The target is a DUF1413 domain-containing protein from Bacillota.

Target sequence: MVAHELLKKALEEISHLHEDEEFLVKDLFKGYEWKRIPLNERLRLGVLFLNEVMTRYEPSIEILEKSPSNQQIYKIKQSVKI

Starting antibody Fv, with heavy (HC) and light (LC) chains each numbered sequentially: VH: QVQLQESGPGLVKPSETLSLTCTVSGFSVSDYGWHWVRQAPGKGLEWLGVILPSGKTYYNTPFTSRLTISVDTSKNQFSLKLSSVTAADTAVYYCARHDLGSFDHWGQGTLVTVSS VL: EIVLTQSPDFQSVTPKEKVTITCRASQSTYADVHWYQQKPDQSPKLLIKHNSTLESGIPSRFSGSGSGTDFTLTINSLEAEDAATYYCQQAEELRFTFGQGTKLEIK

Folding the sequences together gives this model.
Amino acid sequence: MVAHELLKKALEEISHLHEDEEFLVKDLFKGYEWKRIPLNERLRLGVLFLNEVMTRYEPSIEILEKSPSNQQIYKIKQSVKI
Amino acid sequence: QVQLQESGPGLVKPSETLSLTCTVSGFSVSDYGWHWVRQAPGKGLEWLGVILPSGKTYYNTPFTSRLTISVDTSKNQFSLKLSSVTAADTAVYYCARHDLGSFDHWGQGTLVTVSS
Amino acid sequence: EIVLTQSPDFQSVTPKEKVTITCRASQSTYADVHWYQQKPDQSPKLLIKHNSTLESGIPSRFSGSGSGTDFTLTINSLEAEDAATYYCQQAEELRFTFGQGTKLEIK
């Protein structure tokens, strides 16, 4: 599964998050699904997800600082419609 | 079906402001990012800027001092103003919809000529 | 700033031949490349998005590939209506860049 297909799947999952929840992109996948994604595709997905939030979902999804492991943290500010 | 239509004067005098409007059908202007792209005669495509659902705007570096993009949600339109135009601003101007980093819908384009 | 350099700038082509157009990014950003076709006196039309995904309604003779800094658009069996200018485009952190274009003409 290529990064833009994974992006669509990730965006569908954000509708299940509640207001004030913080998340990483990996949190939008089951652990075994995440493990199957090649590292290069995970990095591409991270770039794509950030760009989509910036271009469509701000301010409903807030972009926070990066985690200590350099992963982008996001926060649900209000319910997101897909 | 999404449709985009540019409108505005085809002739603008040097030093004046070029003003164009894109009318959006099929989707709410509030739900997407919207781009302006231009093409000088015989030249390639040049990205000008984008307005996002958040209301934030981002402009290509050469245009940051002259370009304003805005939205009128009541008319389902977004607009471009480019101040202090010269002959170098003569081009076909396109509006386009943002979809995951690509431009999936384009208006038909409108030629704007800058001439005395 | 990312610069996209296309090759060739111009190509005179024969119907039914395979045509390959390249797009090189000045640095790798993990961002996808998208391809547009522009026929004379028409608006650009999205052909291929996200490196290799065909846009709905686009003939299967068009394909895209690439990653990193090197991307290609291929027309497997050229048809006369494919005479057009082709552009690659990339979006990186709210910067949107087009290649300079590749013009295909029929011999």
């Amino acid at each position: 599964m290529v990064a833009h297909e994974l992006l669509k799947k990730a965006l569908e999952e954000i509708s299940h998050l509640h207001e004030d929840e913080e998340f990483l992109v990996k949190d939008l996948f089951k652990g075994y699904e995440w493990k199957r994604i090649p590292l290069n595709e995970r990095l591409r997905l991270g770039v794509l997800f950030l760009n989509e939030v910036m271009t469509r979902y701000e301010p409903s999804i807030e972009i926070l600082e990066k985690s200590p492991s350099n992963q982008q943290i996001y926060k649900i500010k209000q319910s997101v419609k897909i | 079906q999404v449709q985009l239509q540019e409108s505005g004067p085809g002739l603008v005098k040097p030093s004046e402001t070029l003003s164009l409007t894109c009318t959006v059908s099929g989707f709410s202007v509030s739900d997407y990012g919207w781009h302006w792209v231009r093409q000088a005669p015989g030249k390639g495509l040049e990205w000008l800027g984008v307005i996002l659902p958040s209301g934030k705007t981002y402009y290509n570096t050469p245009f940051t001092s002259r370009l304003t993009i805005s939205v009128d949600t009541s008319k389902n339109q977004f607009s471009l103003k480019l101040s202090s135009v010269t002959a170098a601003d003569t081009a076909v101007y396109y509006c386009a919809r943002h979809d995951l980093g690509s431009f999936d819908h384009w208006g038909q384009g409108t030629l704007v000529t800058v001439s005395s | 700033e990312i610069v996209l350099t296309q090759s060739p700038d111009f190509q005179s082509v024969t119907p039914k031949e395979k045509v390959t157009i390249t797009c090189r990014a000045s640095q790798s950003t993990y961002a996808d490349v998208h391809w547009y076709q522009q026929k004379p006196d028409q608006s650009p039309k999205l052909l291929i998005k996200h490196n290799s995904t065909l846009e709905s309604g686009i003939p299967s003779r068009f394909s895209g590939s690439g990653s990193g800094t090197d991307f290609t658009l291929t027309i497997n069996s050229l048809e006369a209506e494919d005479a057009a200018t082709y552009y690659c485009q990339q979006a990186e952190e709210l910067r949107f860049t087009f290649g300079q274009g590749t013009k295909l003409e029929i011999k």

None of these binders was made or tested; all structures and outcomes are computed predictions.

LC A91 only grazes target N51. Does the LC A91N variant bind more tightly or more loosely than the starting design?

Prediction: Neither; it binds about as well, so the start remains the working design. The asparagine also just grazes target N51, apparently adding little.

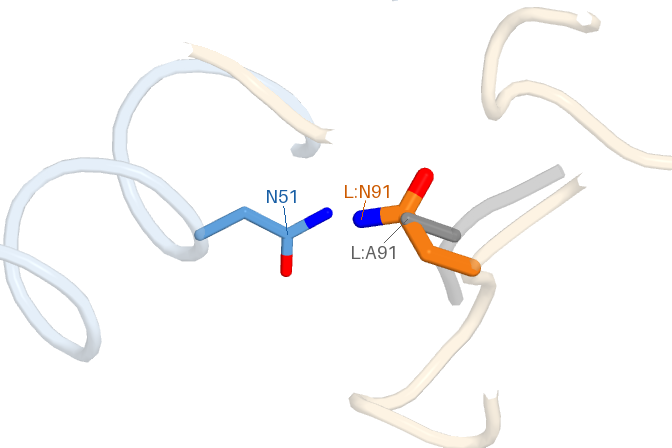
LC A91N beside target N51, with the old side chain gray, the new one orange and the target blue. Here and below, any dashes link polar atoms that lie close in one sampled model; some don't hold up in repeat predictions, and the text doesn't count them.

LC T53 hydrogen-bonds to target H4, while LC A91 and E93 brush target N51. What happens to affinity with LC T53V + A91N + E93G?

Prediction: Affinity rises, and this becomes the working design. The valine packs against target H4, while the other two positions still only brush target N51. Nonpolar packing or removal of a little-used charge may help, but their effects cannot be separated.

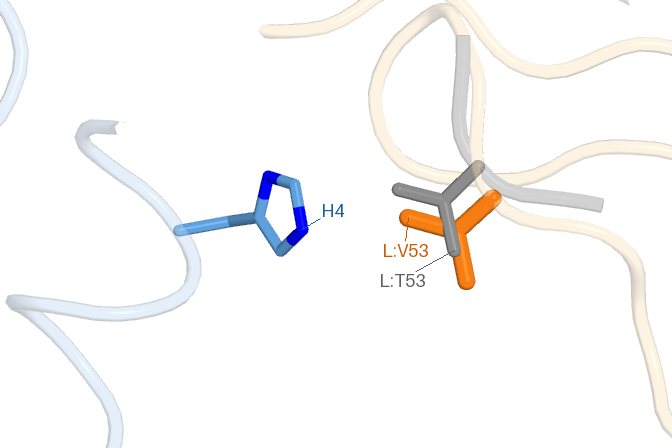
LC T53V beside target H4.

HC G33 scarcely reaches target T55, and HC L100 rests against target E52. Is HC G33S + L100N a poorer binder than the working design?

Prediction: No, a better one, and both replacements are kept. The serine meets target T55 and hydrogen-bonds to its backbone, although HC H98 loses its bond to that residue. The asparagine stays against target E52. The new bond and a more polar neighbor for the glutamate could both contribute.

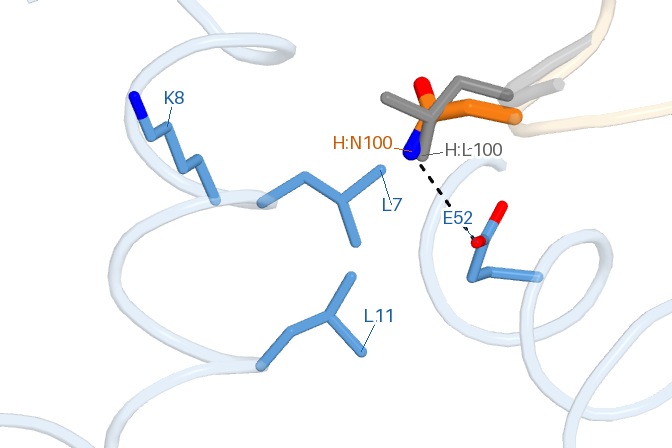
HC L100N with target L7, K8, L11 and E52.

HC G101 has no consistent target contact. Does HC G101R tighten or loosen binding?

Prediction: Binding is far looser, and glycine stays. The arginine touches target N51 and forms a salt bridge with target E52, but the binder shifts. HC Y32 loses target R56, and HC S33 loses its bond to target T55. Accommodating the long side chain probably costs more than the bridge returns.

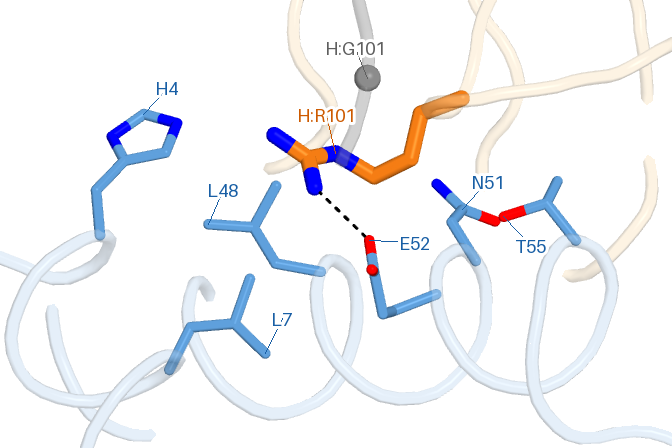
HC G101R with target H4, L7, L48, N51, E52 and T55.

How does affinity respond when HC G101I replaces that same glycine?

Prediction: It falls, and the variant is dropped. Isoleucine finds no lasting contact, and the same HC Y32 and S33 interactions disappear. This suggests the loop needs glycine's small size or backbone freedom.

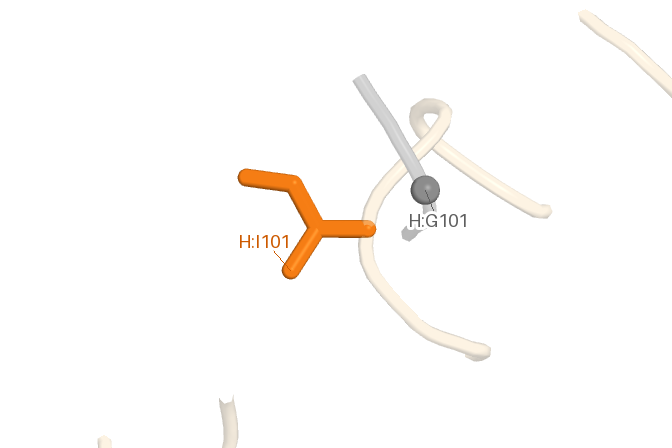
HC G101I, with no target residue near enough to draw.

HC Y32 packs against and hydrogen-bonds to target R56, while HC S33 bonds to the backbone of target T55. Is HC Y32D + S33K a poorer binder?

Prediction: Yes, far poorer, and neither replacement is kept. The binder cannot be placed reliably, so its new contacts are unknown. Losing the aromatic ring and putting lysine near a target arginine are plausible causes.

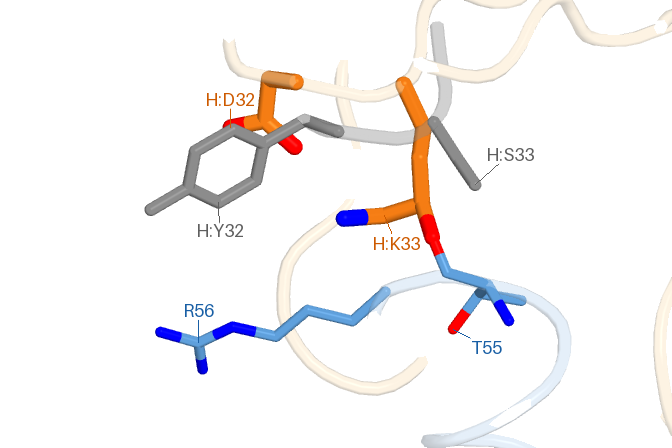
HC Y32D + S33K with target T55 and R56.

LC Y30 lies across target L43, R44 and V47, and LC V53 against target H4. Does LC Y30K + V53F bind more tightly or more loosely?

Prediction: More loosely, so the working design stands. The lysine keeps a backbone hydrogen bond to target R44 but no longer packs against it, while the phenylalanine spreads over target V2, H4 and E5. Either positive charge near the arginine or added bulk at LC 53 could be responsible.

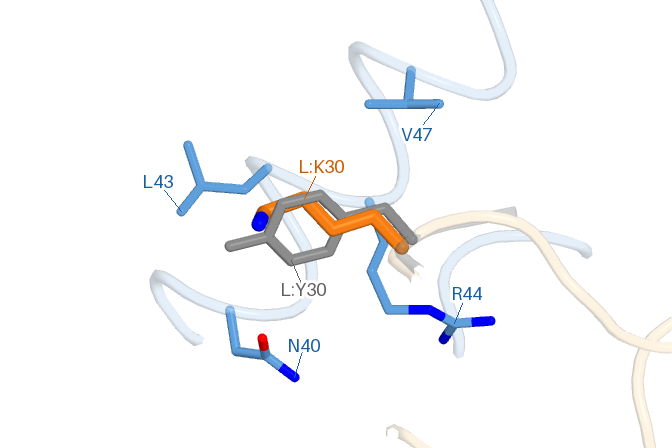
LC Y30K with target N40, L43, R44 and V47.

HC S33 bonds to target T55, HC Y58 skims target M54, and LC V53 contacts target H4. What does HC S33R + HC Y58E + LC V53Y do to affinity?

Prediction: Affinity falls steeply, and all three are discarded. The arginine loses serine's bond and sits near the like charge of target R56, which HC Y32 no longer holds. The glutamate makes no stable contact, while the tyrosine touches target V2 and H4 and bonds to E5. Charge repulsion may explain part of the loss.

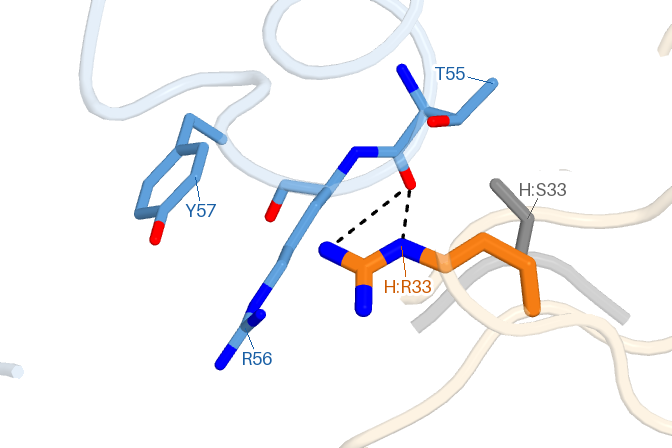
HC S33R with target T55, R56 and Y57.

HC S54 makes only glancing contact with target E58 and P59. Is HC S54L a poorer binder?

Prediction: No, it is better and becomes the working design. Leucine packs against P59 in a target loop, probably suiting the proline's nonpolar ring. Elsewhere, HC D31 gains a salt bridge to target K81, and LC N91 and G93 gain backbone hydrogen bonds to target N51. HC Y32 loses its bond to target R56, and some packing on target T55 goes too.

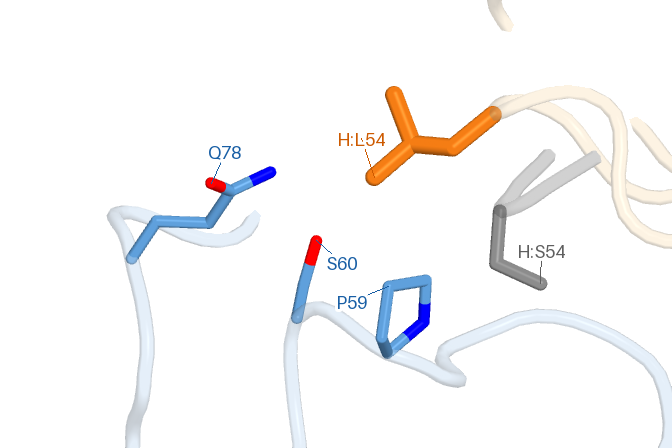
HC S54L with target P59, S60 and Q78, the old binder overlaid on the new pose.

LC Y30 covers target L43, R44 and V47, LC N51 grazes target R44, and LC L94 contacts target M54 and T55. Does LC Y30W + N51F + L94T tighten or loosen binding?

Prediction: Neither, and the working design is unchanged. Tryptophan keeps tyrosine's contacts and adds target N40, phenylalanine rests on target R44, and threonine retains only target M54. Gains and losses may cancel.

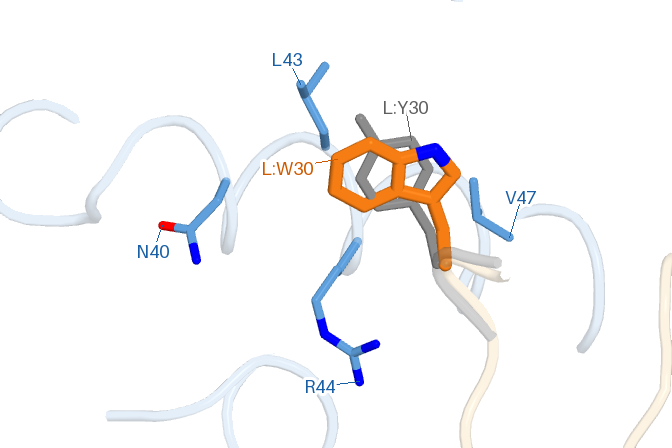
LC Y30W with target N40, L43, R44 and V47.

HC S33 bonds to target T55, HC L52 lies against target T55 and R56, and LC L94 against target M54 and T55. What happens to affinity with HC S33D + HC L52Y + LC L94V?

Prediction: It drops sharply, and none is carried forward. No dependable bound structure emerges, so crowding or a buried charge near target T55 is only a possible explanation.

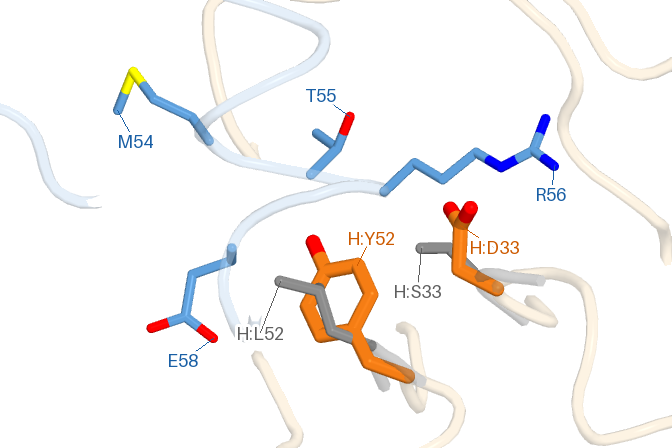
HC S33D + L52Y with target M54, T55, R56 and E58.

HC Y32, S33 and L52 together hold target T55 and R56. Does HC Y32H + S33M + L52M make a poorer binder?

Prediction: Yes, a much poorer one, which is set aside. Its placement is again uncertain. Methionine cannot supply serine's hydroxyl and may be too large at HC 33, though the other replacements could matter too.

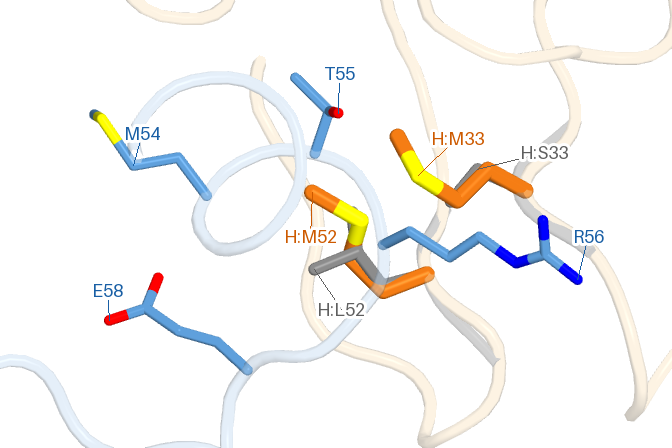
HC S33M + L52M with target M54, T55, R56 and E58, the variant overlaid on the earlier design's pose.

LC G93 makes a backbone hydrogen bond to target N51, and LC L94 touches target M54 and T55. Is binding tighter or looser with LC G93L + L94G?

Prediction: About the same, so the pair is not adopted. The new leucine keeps the bond and packs against target L50 and M54, perhaps making up for the side chain removed next door.

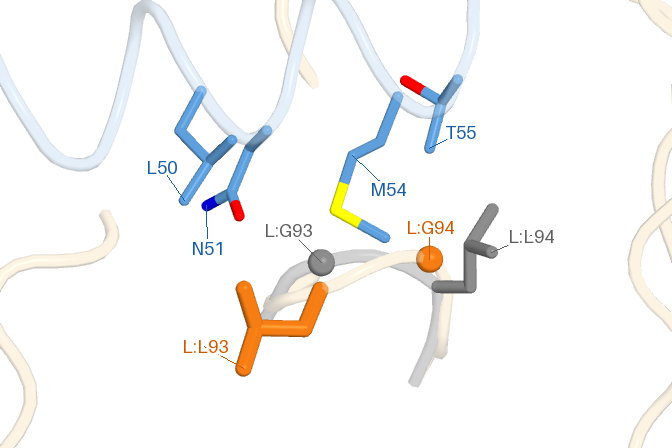
LC G93L + L94G with target L50, N51, M54 and T55.

HC D31 forms a salt bridge with target K81, LC A31 skims target V47, L48 and N51, and LC G93 bonds to target N51. How does affinity respond to HC D31Q + LC A31H + LC G93T?

Prediction: It falls a long way, and the working design stays. Histidine packs against target V47 and N51, but both LC backbone bonds to target N51 vanish. Glutamine retains a backbone bond to target R56 but loses the salt bridge. These polar losses probably outweigh the added packing.

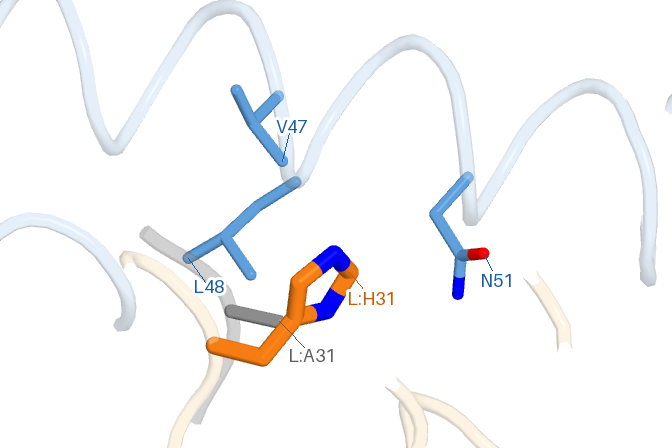
LC A31H with target V47, L48 and N51.

LC H50 rests against target H4. Is LC H50S a poorer binder?

Prediction: Yes, so histidine is retained. Serine still touches target H4, and the contacts alone do not explain the decline.

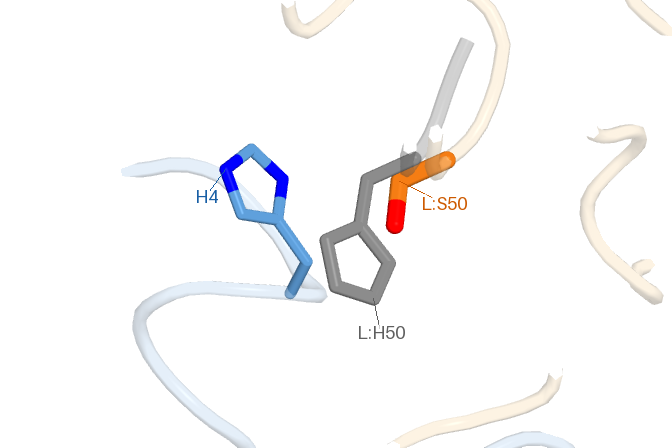
LC H50S beside target H4.

LC V53 also sits against target H4. Does LC V53Y alone bind more tightly or more loosely?

Prediction: Far more loosely, and valine stays. The tyrosine hardly reaches target H4, and LC Y30 loses its backbone bond to target R44. A large ring seems to fit poorly here, consistent with both earlier variants that carried one.

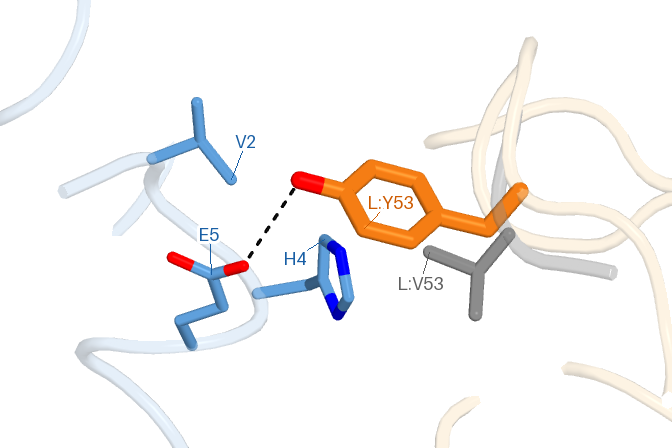
LC V53Y with target V2, H4 and E5.

HC L54 packs against target P59, and LC N91 makes a backbone bond to target N51. What happens to affinity with HC L54Q + LC N91H?

Prediction: It falls, and neither is kept. Glutamine trades the proline contact for a hydrogen bond to target E58, and histidine bonds to target N51. Salt bridges from HC D31 to target K81 and HC D99 to target R56 disappear, as does the LC G93 bond. The new bonds apparently do not compensate.

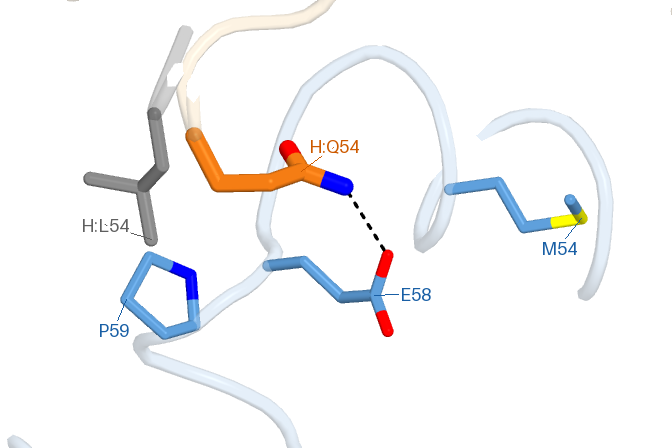
HC L54Q with target M54, E58 and P59, the old binder overlaid on the new pose.

The best design overall carries HC G33S + S54L + L100N and LC T53V + A91N + E93G. It is predicted to bind far better than the start, with a confidently modelled interface.

Its sequence: VH: QVQLQESGPGLVKPSETLSLTCTVSGFSVSDYSWHWVRQAPGKGLEWLGVILPLGKTYYNTPFTSRLTISVDTSKNQFSLKLSSVTAADTAVYYCARHDNGSFDHWGQGTLVTVSS VL: EIVLTQSPDFQSVTPKEKVTITCRASQSTYADVHWYQQKPDQSPKLLIKHNSVLESGIPSRFSGSGSGTDFTLTINSLEAEDAATYYCQQNEGLRFTFGQGTKLEIK

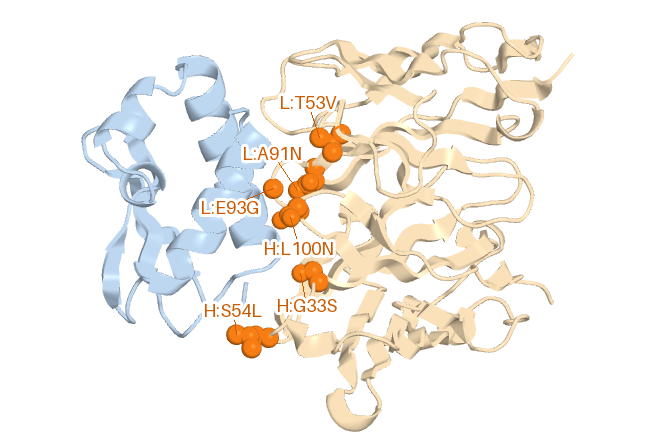
The final complex, with the target pale blue, the binder pale orange and side chains that differ from the start as orange spheres.

What does this target want from a binder?

The predictions favor a close fit around target T55 and R56, with a small hydrogen-bonding serine at HC 33 supported by HC Y32, L52 and D99. Nearby, they favor nonpolar leucine at HC 54 against target P59 and an acid at HC 31 facing target K81.

Along the target's helices, they favor an aromatic at LC 30 over target L43, R44 and V47, with LC D32 pairing with that arginine. Histidine at LC 50 and compact valine at LC 53 suit target H4. LC 91 and 93 supply backbone bonds to target N51, and a leucine at either LC 93 or 94 can cover target M54.

The predictions disfavor bulk at HC 101, large rings at LC 53 and serine at LC 50. Large or charged residues at HC 33 also look risky, although they appear only alongside other replacements.